The target is a DNA methyltransferase from Alphaproteobacteria, or possibly one domain of it.

Target sequence: MNEPLPSGQYGCILADPPWSFRTYANDNVAPARGKQPYAVMSLDDIKALPVADVAAKDCLLFMWTVSHLQAAAFDVAAAWGFQPVSVALVWDKGRMGMGYWTRQEVEICHLFKRGRPKRKSKGVRQLIRAPRREHSRKPDEQYARIEALVDGPYLELFARQAWPGWSAWGNETGKYVAAISAAANDNQDMLGRVAA

Starting nanobody, numbered sequentially along the chain: QVQLVESGGGLVQAGGSLRLSCAASGITRGIFAMGWYRQAPGKERELVAGIYTGTGSTYYADSVKGRFTISRDNAKNTVYLQMNSLKPEDTAVYYCAAFSLLRPNSPYWGQGTQVTVSS

All structures here are computed rather than measured, and every effect on binding is a judgement drawn from how a structure prediction model rates the interface.

The first candidate makes the edit Y59M in the nanobody's CDR2, which is predicted to be strongly deleterious. The tyrosine only grazes target I180, yet with methionine the model cannot place the binder reliably. So slight a contact does not explain the result, and the starting design remains the template.

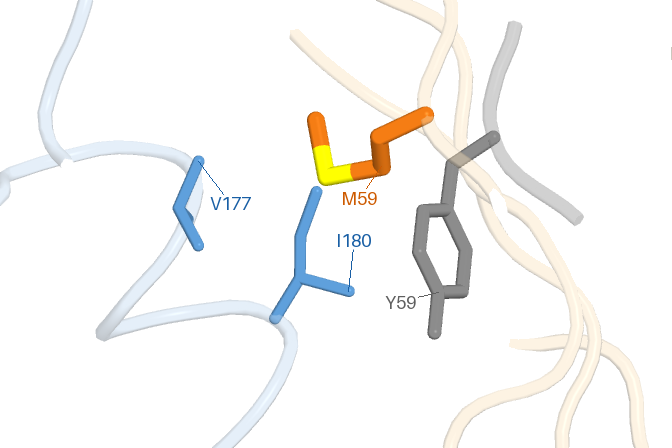
Y59M beside target V177 and I180, with the old side chain in gray, the new one in orange and target residues in blue. The close-ups each come from a single predicted structure, whose polar contacts are dashed; a bond that most other predictions lack is treated as absent in the text.

T55S in CDR2 and A97G in CDR3 are together predicted to be beneficial. Binder T55 lies against the target's helical D44 and D45 and hydrogen-bonds to D45. In a shifted pose, serine keeps the bond and the packing on D45 but leaves D44, so a hydroxyl without the methyl group appears sufficient. Position 97 makes no consistent contact as either residue. The gain cannot be assigned to one edit, and both enter the template.

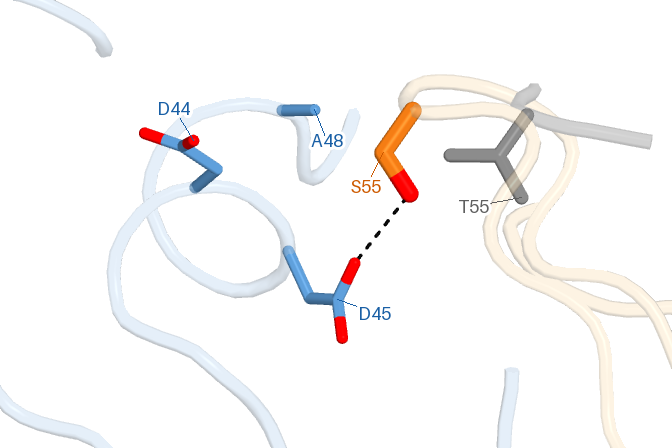
T55S with target D44, D45 and A48.

Y52F, also in CDR2, is predicted to be beneficial. The tyrosine rests on target M41 and D45; phenylalanine keeps both and, as the binder moves, also reaches target P37 and V40. The tyrosine hydroxyl has no hydrogen bond to the target to give up, and a plain ring plausibly suits these mostly nonpolar neighbours better. The template now carries F52.

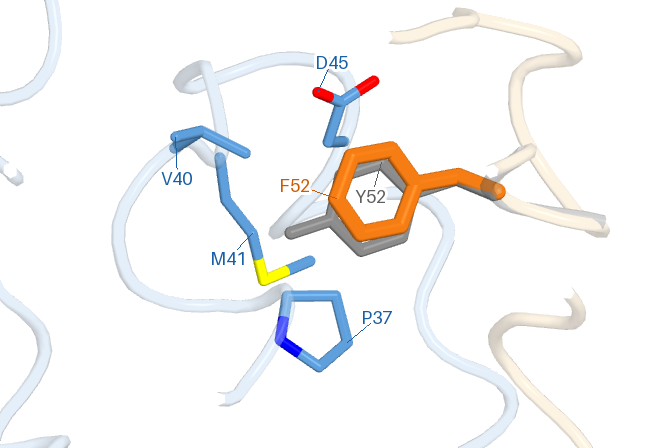
Y52F with target P37, V40, M41 and D45, the old binder laid onto the new pose.

The next candidate pairs R29S in CDR1 with T58Q in CDR2, and the prediction is deleterious. Binder position 29 trades a hydrogen bond to the backbone of target P6 for one to S7, while position 58 loses a faint contact with target N28. The pose changes, taking binder F52 off target P37 and V40 and breaking the bond from binder N105 to the target's A168 backbone. Either edit could be responsible, and neither is kept.

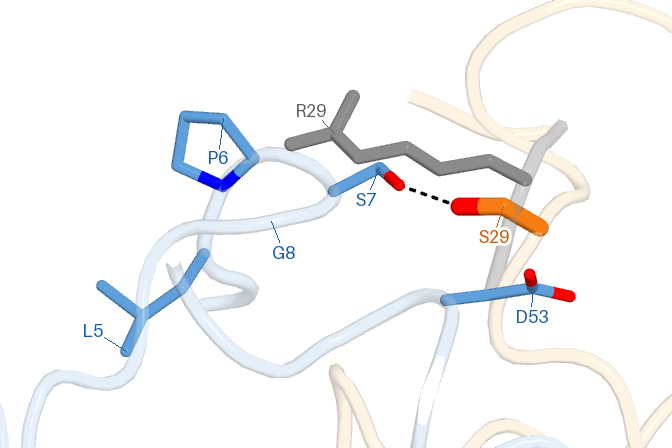
R29S with target L5, P6, S7, G8 and D53.

For S57H in CDR2, the predicted effect is neutral. Histidine preserves the serine's hydrogen bond to target D45 and adds packing on D45 and V40, but binder N105 loses its bond to target A168 in the altered pose. The position seems able to hold a larger hydrogen-bond donor without net gain, and the template keeps serine.

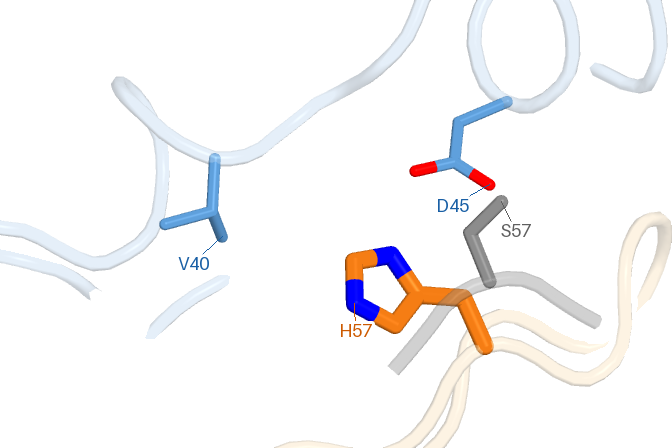
S57H with target V40 and D45.

N105F in CDR3 is predicted to be highly deleterious. The asparagine hydrogen-bonds to the backbone of target A168 and G170, whereas phenylalanine lies against target M190 in a different pose. A phenyl ring cannot replace those polar links. Since the previous candidate loses the A168 bond at no net cost, the ring's bulk may matter as well.

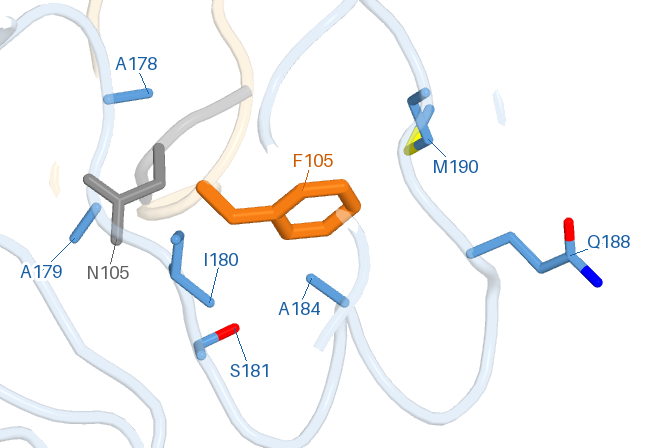
N105F with the target's A178 to S181 stretch, A184, Q188 and M190.

R29N comes out as deleterious in the prediction. Arginine's hydrogen bond to the target's P6 backbone gives way to one from asparagine to the D53 backbone, and the accompanying shift draws binder F52 away from target P37 and V40. A hydrogen bond alone does not seem to be enough here; arginine's reach or charge may help to set the pose.

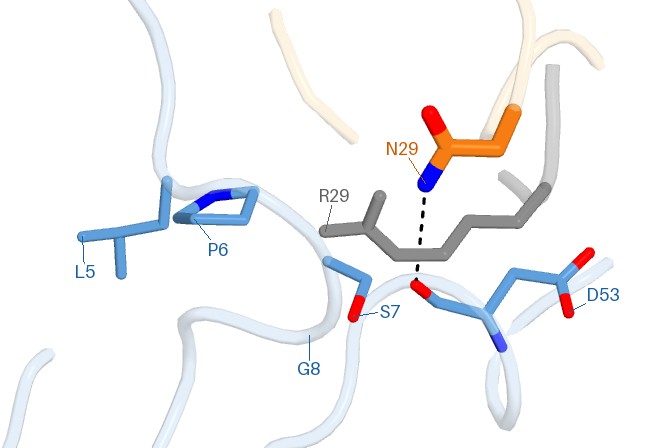
R29N with target L5, P6, S7, G8 and D53.

A strongly deleterious effect is predicted for L102K in CDR3. Like leucine, lysine packs on target V54, and it adds a hydrogen bond to the target's D53 backbone. The binder shifts, however: its P104 gains target L155, but its L101 loses a backbone hydrogen bond to target Y10 and its F52 leaves target P37 and V40. A charged side chain probably sits poorly on this nonpolar spot and unsettles the neighbouring anchor.

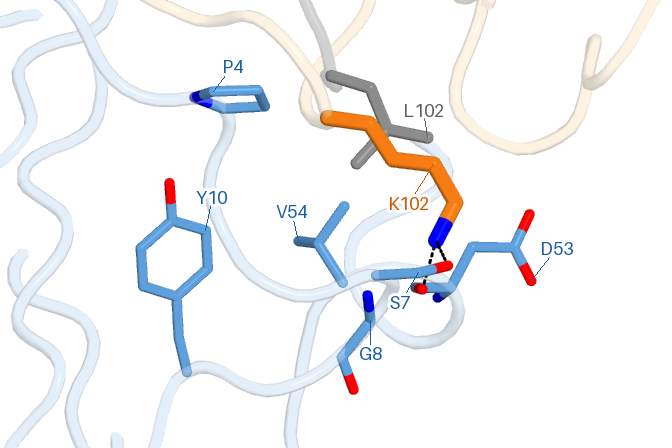
L102K with target P4, S7, G8, Y10, D53 and V54.

G30Y in CDR1 is predicted to be severely deleterious. The glycine just brushes target P50 and V54, and the tyrosine variant yields no trustworthy complex. There may be no room for a ring so close to the target, or the loop may need glycine's backbone freedom.

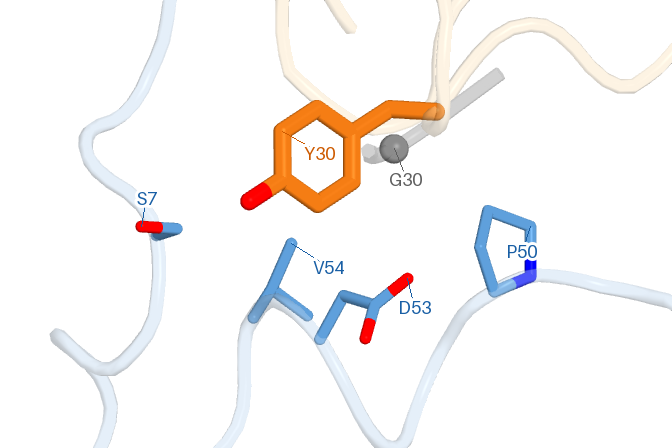
G30Y with target S7, P50, D53 and V54.

With P104M in CDR3, the predicted outcome is strongly deleterious. The proline sits against A168 and W169 on a target strand, and without it the model settles on no dependable arrangement. Methionine is also nonpolar, so what is missed is likely proline's compact ring, which stacks well on tryptophan and stiffens the loop.

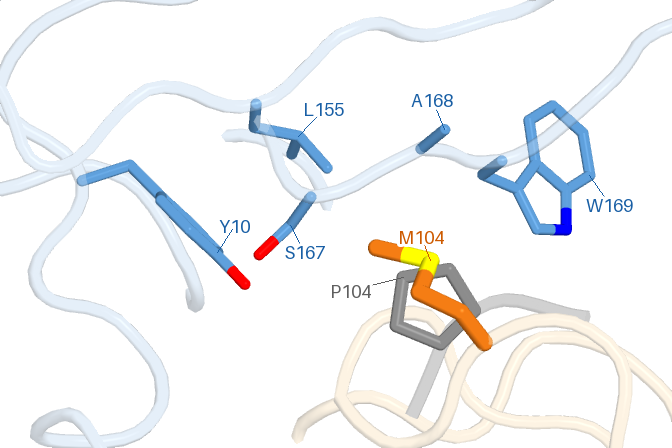
P104M with target Y10, L155, S167, A168 and W169.

Combining F32L in CDR1 with S57K in CDR2 is predicted to be highly deleterious. In the template, binder F32 covers the hydrophobic cluster of target L49, P50 and W169, and binder S57 bonds to target D45. The variant cannot be docked with any certainty. Leucine may fill the cluster less well and lysine may be too long for its site, but the two effects cannot be separated.

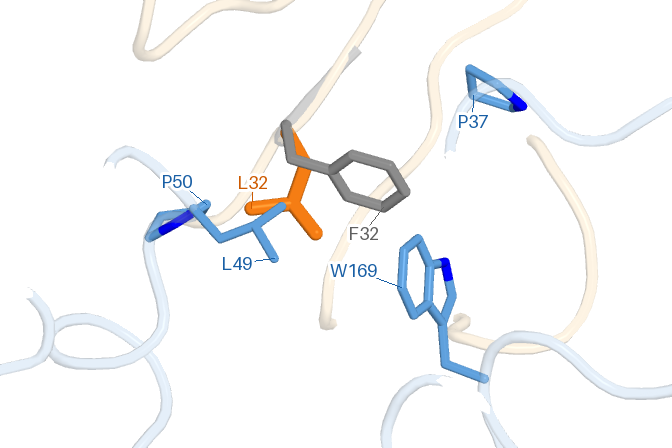
F32L with target P37, L49, P50 and W169, the variant laid onto the template's pose.

R29V is predicted to be strongly deleterious. Arginine's bond to the backbone of target P6 is beyond a short, nonpolar side chain, and no reliable binding mode emerges. Valine fares worse than asparagine, which suggests that polarity retains part of what arginine supplies.

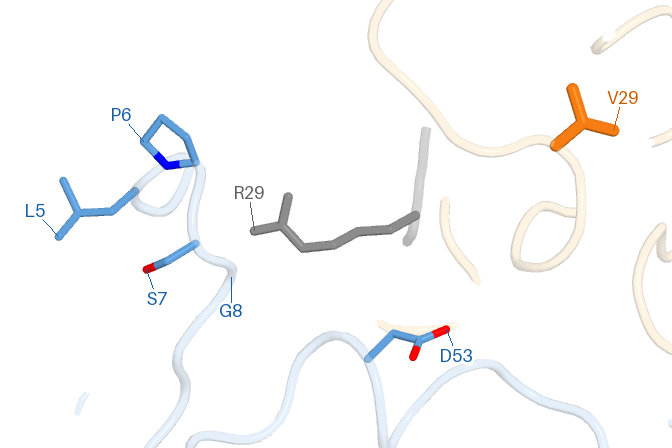
R29V with target L5, P6, S7, G8 and D53, the variant laid onto the template's pose.

For F99V in CDR3, the prediction is beneficial. Phenylalanine leans on target Q36 and P37, while valine makes only a glancing contact with target W169, and binder N105 loses its bond to target A168. These losses do not account for a gain; perhaps removing the ring lets the binder seat itself better. V99 joins the template, in whose new pose binder R29 engages target G8 and D53.

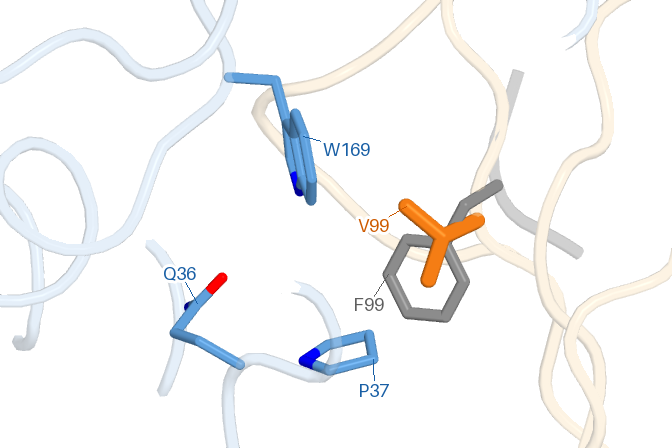
F99V with target Q36, P37 and W169.

I31L in CDR1 together with S57K is predicted to be severely deleterious. Binder position 31 only skims target P50 as either residue. In a displaced pose, lysine replaces serine's hydrogen bond to target D45 with a salt bridge and also bonds to the target's V40 backbone, so attractive contacts are no guarantee of improvement. Both candidates containing K57 fare very poorly, which casts suspicion on it, although it is never tested alone.

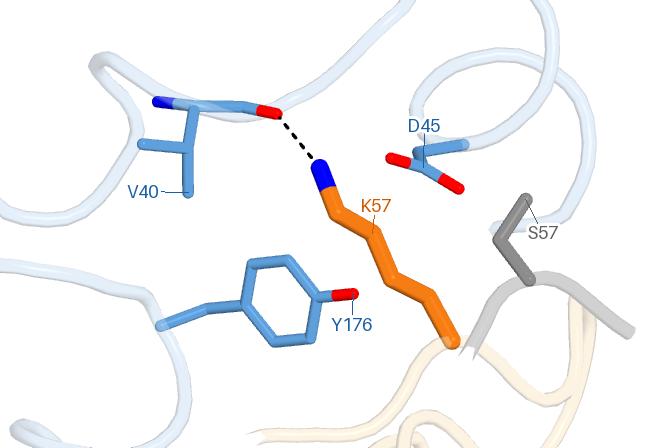
S57K with target V40, D45 and Y176.

On its own, R29S is predicted to be deleterious. In this template the arginine hydrogen-bonds to the backbone of target G8 and D53 and lies along D53. Serine loses both bonds and is left in marginal contact with target P50 and D53 as the pose moves. As with asparagine and valine, a short side chain apparently cannot match arginine's span.

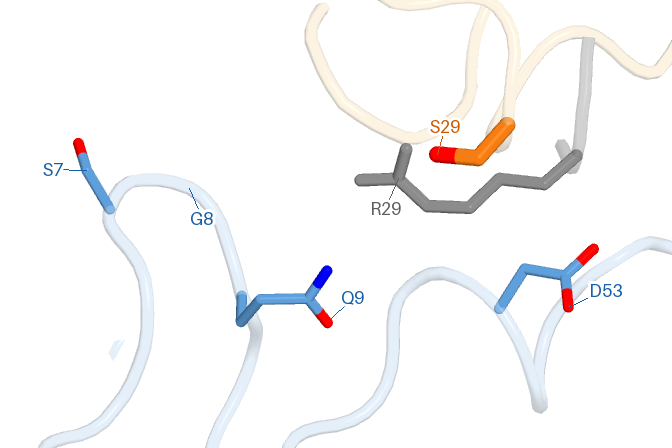
R29S with target S7, G8, Q9 and D53.

The model predicts F52V to be strongly deleterious. Phenylalanine packs on target M41 and D45, whereas valine leaves both and meets target I180 in a changed pose. Taken with Y52F, this suggests that the site calls for a broad ring and that hydrophobicity alone is insufficient.

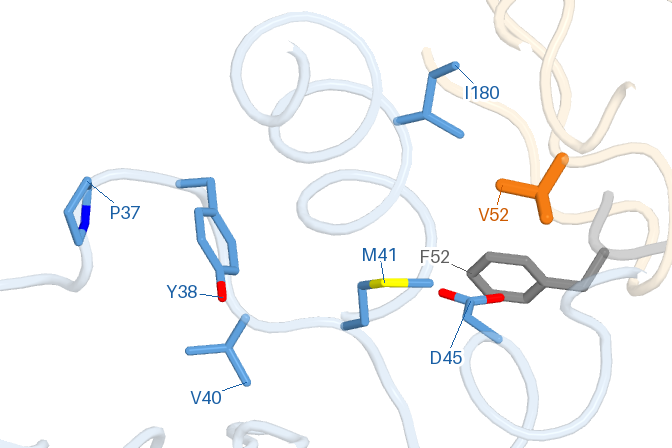
F52V with target P37, Y38, V40, M41, D45 and I180.

Y59L in CDR2 and L102F in CDR3 are jointly predicted to be highly deleterious. Binder position 59 goes from no lasting contact to a light touch on target V40. At binder position 102, phenylalanine keeps target V54, loses the packing on G8 and gains a backbone hydrogen bond to Q9, while binder N105 regains its bond to target A168 in the shifted pose. The contacts offer no clear explanation. Earlier single edits at both positions are also very costly, so either could be the cause.

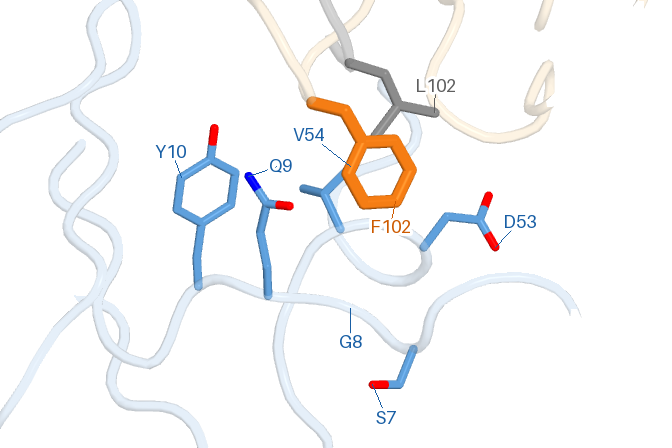
L102F with target S7, G8, Q9, Y10, D53 and V54.

The best design overall is the template carrying Y52F, T55S, A97G and F99V. Its interface is modelled with confidence, and it is predicted to bind far better than the starting nanobody.

Final sequence: QVQLVESGGGLVQAGGSLRLSCAASGITRGIFAMGWYRQAPGKERELVAGIFTGSGSTYYADSVKGRFTISRDNAKNTVYLQMNSLKPEDTAVYYCGAVSLLRPNSPYWGQGTQVTVSS

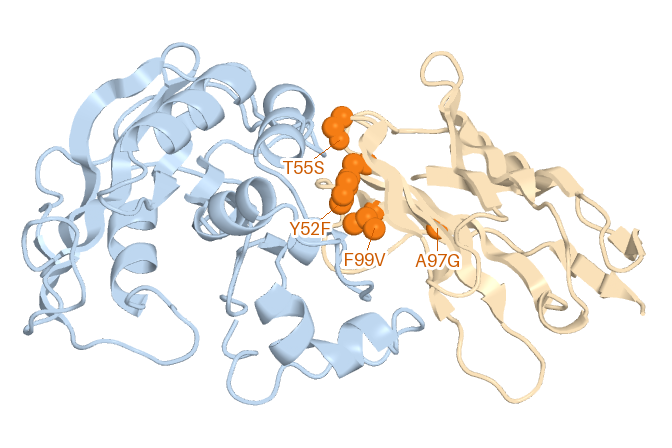
The final complex, with the target in pale blue, the binder in pale orange and the side chains that differ from the start as orange spheres.

The predictions favor a binder that covers the target's hydrophobic patch with closely fitting nonpolar side chains. Binder F32 lies on target L49, P50 and W169, and binder P104 on target S167 to W169. Binder L101 packs on target P50, V51 and V54 while its backbone bonds to Y10, and binder L102 rests on target G8 and V54. At the target's D45, the preferred arrangement is a phenylalanine at binder position 52 that also covers target M41, with hydrogen-bond donors at 55 and 57: serine serves at both, and histidine is tolerated at 57. Position 29 is best filled by arginine, which reaches the backbone of target G8 and D53, and valine is preferred to phenylalanine at 99.

The predictions disfavor short side chains at binder positions 29 and 52, bulky rings at 30 and 105, lysine at 102 and probably at 57, and methionine in place of P104. They also favor leaving binder Y59 alone, even though it has almost no contact with the target.